# Substitutions in a nanobody designed against NMB1218

Target, the UPF0250 protein NMB1218: MTEQKNKTSLIEFPCTFPLKVMGAVHPEFEQAVLDTVRLHAPDTQAHHITTRPSSKGNYTGATVQVKVENQEQLDNIYRALTSHELVKVVL

Starting nanobody (both chains are numbered sequentially, without an antibody numbering scheme): QVQLVESGGGLVQPRGSLRLSCAASGFTFIFPMVSWYRQAPGKEREMVSTIYILVNLTNYSDSVKGRFTISRDNAKNTVYLHMNSLKPEDTAVYYCNAVGKGGNPWGQGTQVTVSS

Predicted complex (target, then binder):
Amino acid sequence: MTEQKNKTSLIEFPCTFPLKVMGAVHPEFEQAVLDTVRLHAPDTQAHHITTRPSSKGNYTGATVQVKVENQEQLDNIYRALTSHELVKVVL
Amino acid sequence: QVQLVESGGGLVQPRGSLRLSCAASGFTFIFPMVSWYRQAPGKEREMVSTIYILVNLTNYSDSVKGRFTISRDNAKNTVYLHMNSLKPEDTAVYYCNAVGKGGNPWGQGTQVTVSS
């Protein structure tokens, strides 16, 4: 089979991108993620987000299915989420 | 504070190759996104390539697609831009930019000059 190395995959736009976010255990976390993503992808709705606690319960993870048209849009979403106080990391 | 340092620029003949490096210094800090930008004299800064490190995805501007490759060294806090089939139009100062909780740092830039 294919040899495994530190390879990357090409993103092709437009696509639905599974944006993964980890952040605070906080009642407003999911809404904060949604509101922040909607700054650049306003068609994103609550049913596009799923959340789950981390294995130890210290963080909340969210996956947002975001329709992105181009790289600039995706980059802006990464910047906006990373700046939010409830967000620890965007993957 | 994390700092980025670009290196590897220089003068090269058309159709030549260069490898640029963007090294992060400071504490261990995970950057989900690192991009290369370039700015030629009299032009606006433009995106060249982006790597989403934690999910191993990449993208390229149309002007460099097929000629440039962005990559990361697993052992280092370093992102590379491998530039092949260089053209005079690629002459610019190349900057790297990272996105992370510690900020969105930029490097000082490295000059790439492709002789005409």

All structures here are models, and the effects on binding are estimates drawn from them that have not been tested by experiment.

1. K101R + N104K is predicted to weaken binding. In the parent, K101 of CDR3 hydrogen-bonds to the backbone of target T82, H84 and V87 and lies against T82 and K88, while N104 only grazes target R79. The mutant cannot be placed reliably on the target. Arginine may fit poorly where the compact lysine amino group sits, or the new lysine may be repelled by R79, but the two effects cannot be separated. The starting design remains the parent.

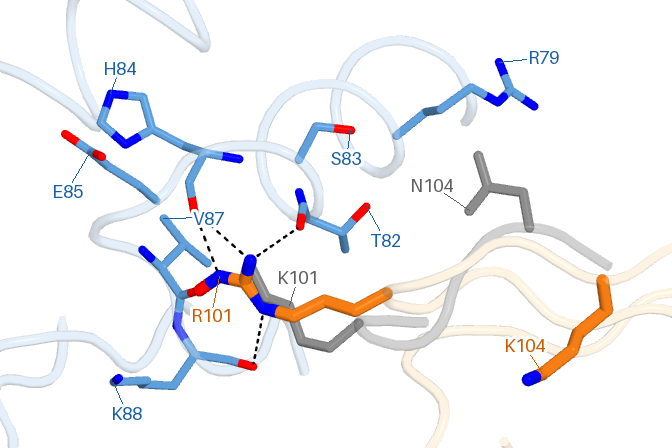
K101R + N104K near target R79, T82, H84, V87 and K88, with old side chains in gray, new ones in orange and target residues in blue. Each close-up shows one of several predicted models, with close polar atoms joined by dashes; the description keeps to bonds found in a majority of the models.

2. For V99E + G100N, the predicted effect is strongly negative. V99 of CDR3 rests against R79 and T82 on a target helix, and G100 makes only glancing contact with T82. No dependable model of the mutant complex emerges. Glutamate might seem a natural partner for R79, but it puts a charge where a nonpolar side chain sat, which is one possible cause of the loss. Neither substitution is kept.

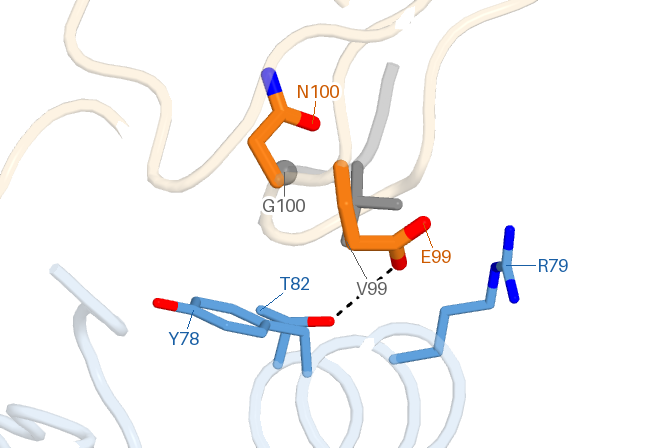
V99E + G100N beside target Y78, R79 and T82.

3. V55I + G100N leaves predicted binding about the same. The longer side chain at CDR2 position 55 keeps its contact with target L91 and also reaches F17, while nanobody K101 loses contact with target K88. N100, like the glycine, hardly meets target T82. Its tolerance here suggests that V99E was the more damaging part of the previous mutant. The parent is unchanged.

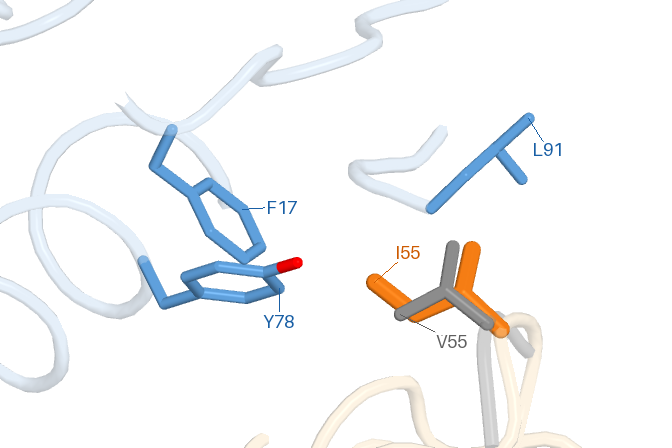
V55I with target F17, Y78 and L91.

4. The predicted effect of T58I + G100D is neutral. T58 in CDR2 pairs its backbone with target S9 and I11, as in a β-sheet, and its side chain touches T8 and hydrogen-bonds to the S9 backbone. Isoleucine gives up that side-chain bond and adds contact with target L10, leaving the pairing intact. D100 stays at the fringe of target T82. Elsewhere, nanobody N104 settles against target R79 and K101 loses target K88. The threonine hydroxyl appears dispensable, but the pair is not adopted.

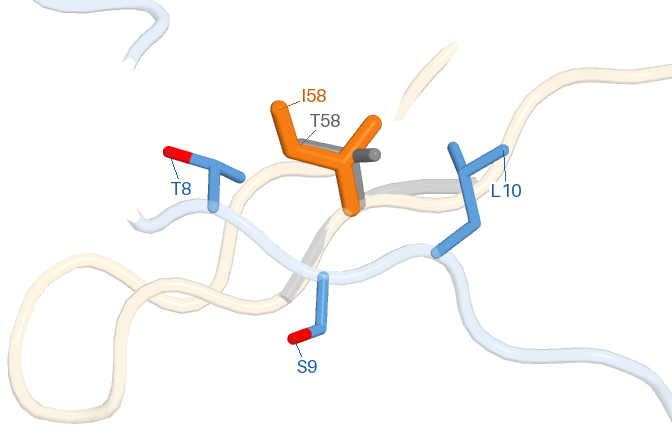
T58I alongside target T8, S9 and L10.

5. N104G is predicted to weaken binding greatly. The CDR3 asparagine only brushes target R79 in the parent, yet without it the complex has no well-defined arrangement. So slight a contact does not explain the loss. Glycine allows many more backbone conformations and may loosen the loop that presents V99 and K101. N104 is retained.

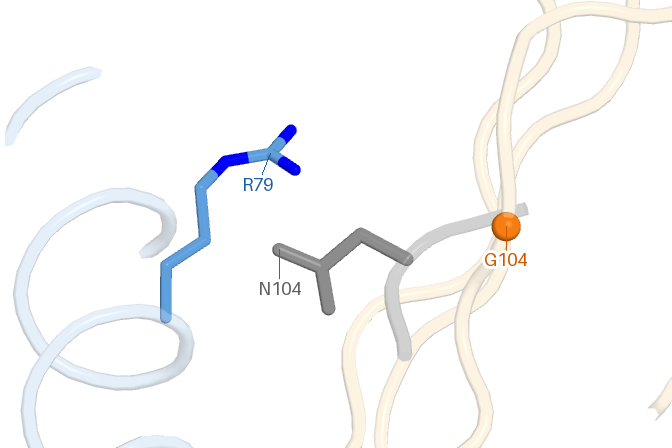
N104G near target R79, with the mutant superimposed on the parent's pose.

6. L57I + V99L is predicted to strengthen binding. I57 in CDR2 meets the same target residues as the leucine did: S9, I11 and F17. L99 keeps target R79 and exchanges T82 for Y78, while nanobody P32 loses its own contact with Y78. The β-branched isoleucine may favor the extended backbone of this segment, and the longer leucine may cover the helix better, although neither can be credited alone. This mutant becomes the parent.

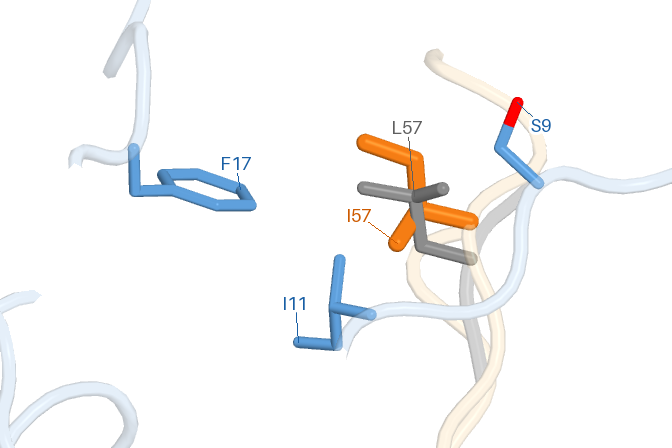
L57I against target S9, I11 and F17.

7. N59I has a large negative predicted effect. N59, at the end of CDR2, lies against target I11 and Q71 and hydrogen-bonds to Q71. With isoleucine, the nanobody's position on the target becomes uncertain. A hydrocarbon side chain cannot replace the amide's hydrogen bond, so the likely lesson is that this site needs a polar partner for Q71. The parent keeps N59.

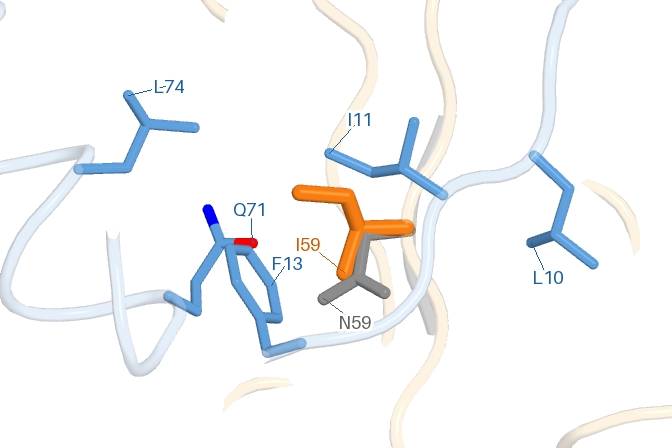
N59I among target L10, I11, F13, Q71 and L74.

8. With M33K, binding is predicted to weaken. M33 of CDR1 spans target D75 and Y78. Lysine forms a salt bridge with D75 but no longer touches Y78. The neighbors shift as well: nanobody P32 gains target L91 as V55 loses it, Y52 gains target F17, and T50 replaces Y52 as a hydrogen-bond partner of target Q71. The salt bridge apparently does not repay the lost nonpolar contact and the cost of stripping water from a charge. M33 stays.

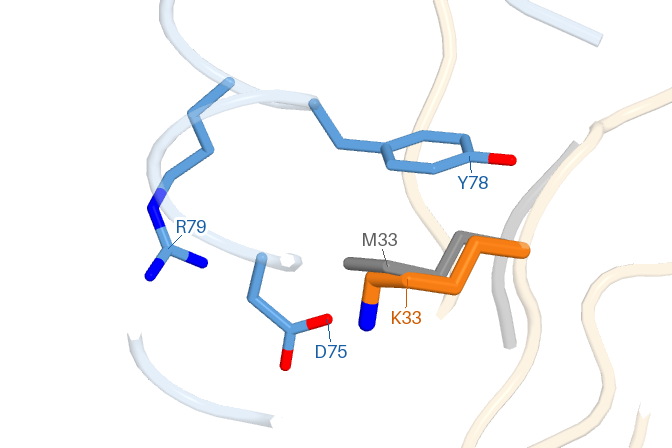
M33K facing target D75, Y78 and R79.

9. Y52N + I57D is predicted to weaken binding severely. Y52 in CDR2 lays its ring against target L74 and Y78 and hydrogen-bonds to Q71 and D75, while I57 covers target S9, I11 and F17. The mutant yields no trustworthy bound structure. Asparagine is probably too short to stand in for the ring, and aspartate is ill suited to a largely hydrophobic patch. Either could be responsible, and both are discarded.

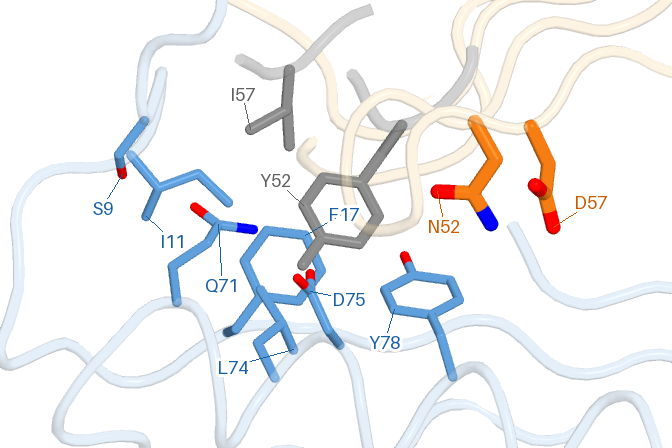
Y52N + I57D with target S9, I11, F17, Q71, L74, D75 and Y78.

10. The predicted effect of N97K is negative. Neither side chain at this CDR3 position makes a consistent contact with the target, but nanobody M33 loses its contact with target Y78. The effect seems indirect: lysine may disturb its neighbors or bring positive charge too close to target R79. The contacts do not settle the cause, and N97 is retained.

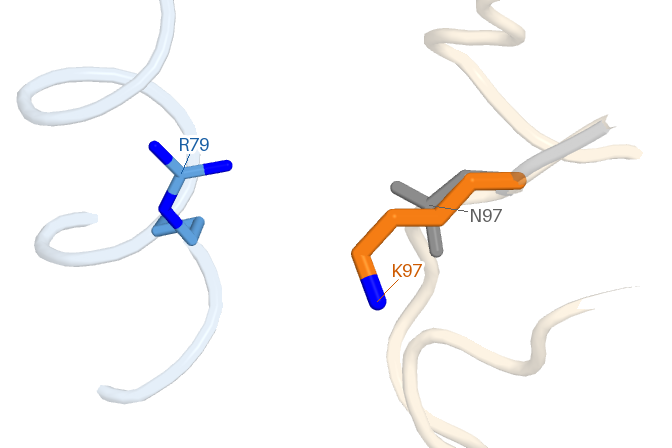
N97K in the vicinity of target R79.

11. M33L + N56D makes little difference to predicted binding. Leucine preserves the methionine's contacts with target D75 and Y78, consistent with a preference for a nonpolar residue at position 33. In CDR2, D56 loses the asparagine's hydrogen bond to target Q4 and its contact with T8, but keeps the backbone pairing with S9. That pairing may matter more than the side chain, unless the substitutions offset each other. The parent stands.

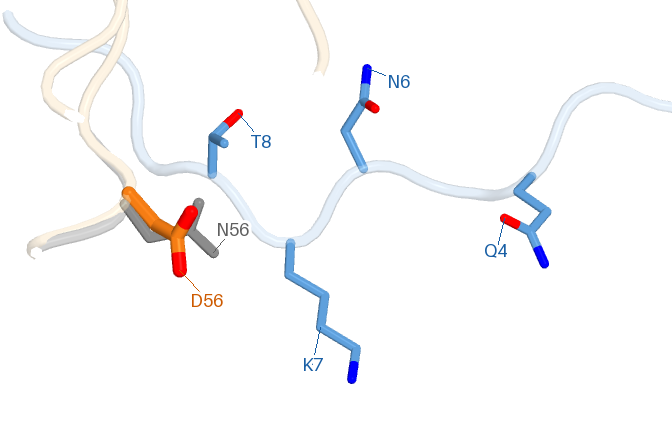
N56D near target Q4, N6, K7 and T8.

12. T58A is predicted to strengthen binding. Alanine gives up the threonine's contact with target T8 while preserving the backbone hydrogen bonds to S9 and I11, and nanobody N56 gains a hydrogen bond to T8. As mutant 4 suggested, position 58 seems to work mainly through its backbone. A smaller side chain may let T8 settle beside N56. The substitution is carried forward.

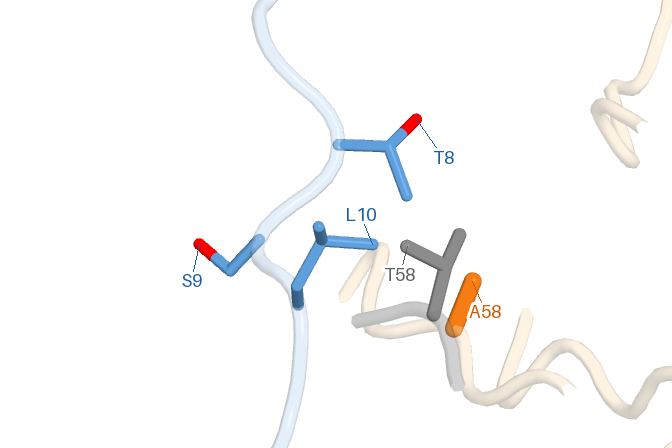
T58A alongside target T8, S9 and L10.

13. For F29S + P32S, both in CDR1, the predicted effect is positive. Position 29 has no persistent target contact before or after. P32 simply rests against target V90, whereas S32 hydrogen-bonds to the V90 backbone and touches Y78. Serine can donate hydrogen bonds and proline cannot, which offers a plausible explanation, although F29S may also contribute by reshaping the loop. Both pass into the new parent.

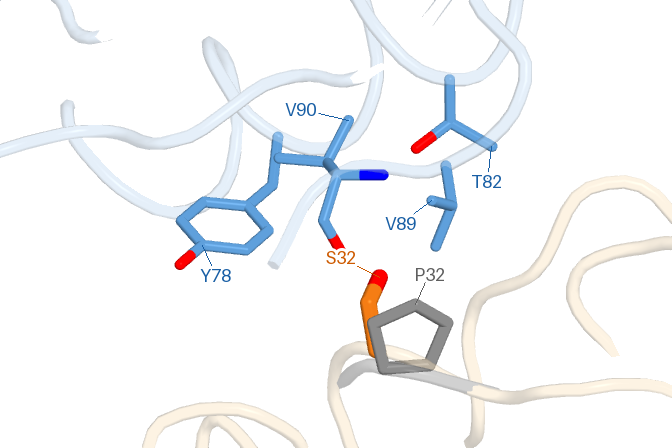
P32S with target Y78, T82, V89 and V90.

14. N59M is predicted to weaken binding sharply. Methionine keeps the contact with target I11 and also lies against F13 and Q71, but cannot reproduce the asparagine's hydrogen bond to Q71. Nanobody Y52 loses its bond to Q71 too, while T50 gains one. Both a branched and a flexible hydrophobic residue have now fared badly here, which suggests that the polar interaction is worth more than added nonpolar contact. N59 remains.

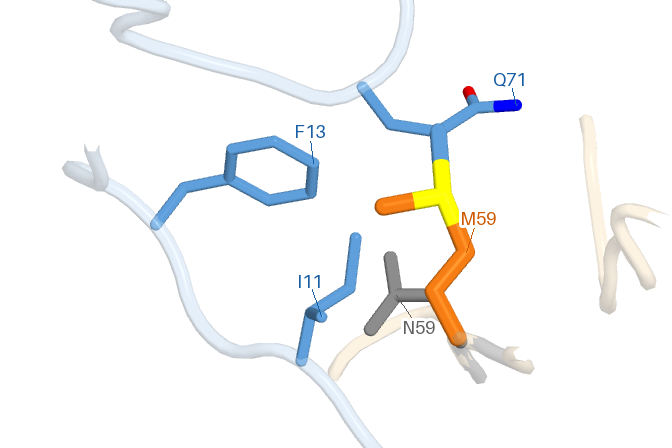
N59M beside target I11, F13 and Q71.

15. I53P + G100S is predicted to strengthen binding. Position 53 in CDR2 makes no regular contact with the target as either residue, and S100 merely skims target T82, as glycine did. The differences appear elsewhere: nanobody N104 gains a hydrogen bond to target R79, and Y52 gains contact with target I11 while losing its hydrogen bond to D75. Both substitutions restrict backbone freedom and may steady their loops, but the contacts do not show which one helps. The mutant becomes the parent.

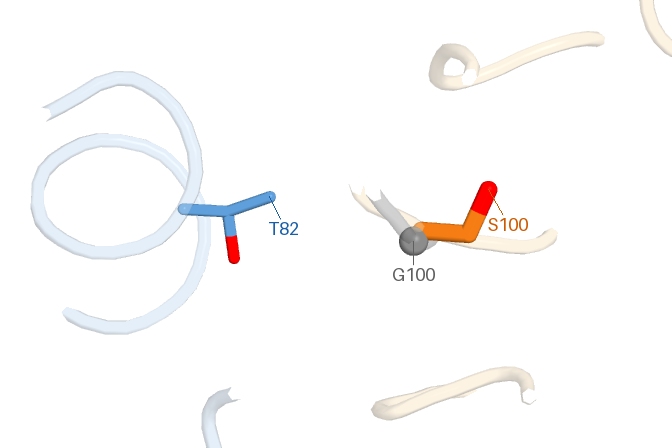
G100S next to target T82.

16. L99F has a strongly negative predicted effect. In the parent, L99 lies across target Y78, R79 and T82. Phenylalanine keeps R79 and T82 but loses Y78. Nanobody M33 also loses Y78, and the hydrogen bond from N104 to target R79 disappears. Since valine and leucine are both accommodated, the rigid ring is probably too bulky and displaces its neighbors. L99 is kept.

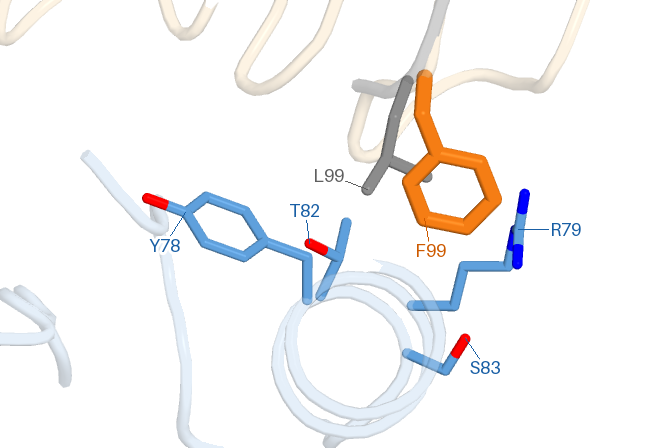
L99F against target Y78, R79, T82 and S83.

The best design overall is mutant 15, which carries F29S + P32S + I53P + L57I + T58A + V99L + G100S. Its interface is modeled with confidence, and it is predicted to bind much more strongly than the starting nanobody.

Final sequence: QVQLVESGGGLVQPRGSLRLSCAASGFTSIFSMVSWYRQAPGKEREMVSTIYPLVNIANYSDSVKGRFTISRDNAKNTVYLHMNSLKPEDTAVYYCNALSKGGNPWGQGTQVTVSS

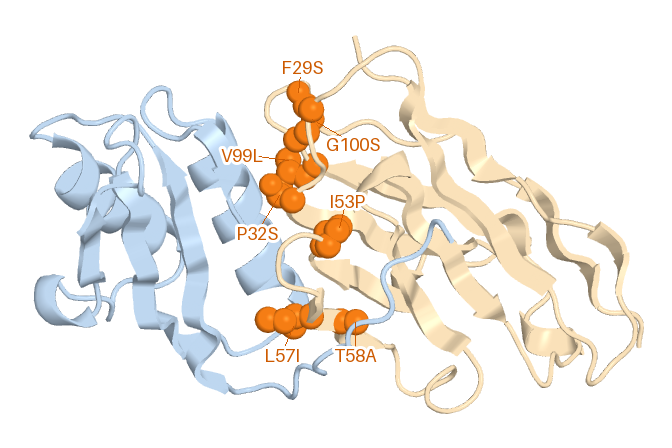
The whole final complex, with the target in pale blue, the nanobody in pale orange and side chains that differ from the start as orange spheres.

The predictions favor a binder that pairs its backbone with target S9 and I11, here through positions 56 and 58, with alanine preferred at 58. Hydrophobic residues at 54, 55 and 57 cover target L91, F17 and I11. Against the target helix, the models favor tyrosine at 52 for L74, Y78 and Q71, methionine or leucine at 33 for D75 and Y78, and a medium aliphatic residue at 99 for Y78, R79 and T82. Polar side chains complete the interface: N59 bonds to target Q71, N104 to R79, S32 to the V90 backbone, and K101 to the backbone of T82, H84 and V87.

The predictions disfavor hydrophobic replacements for N59, an aromatic ring at 99, glycine at 104, and lysine at 33 or 97. Acidic residues at 57 or 99, a short side chain at 52, arginine at 101 and lysine at 104 are also suspect, although each was tested only as part of a pair.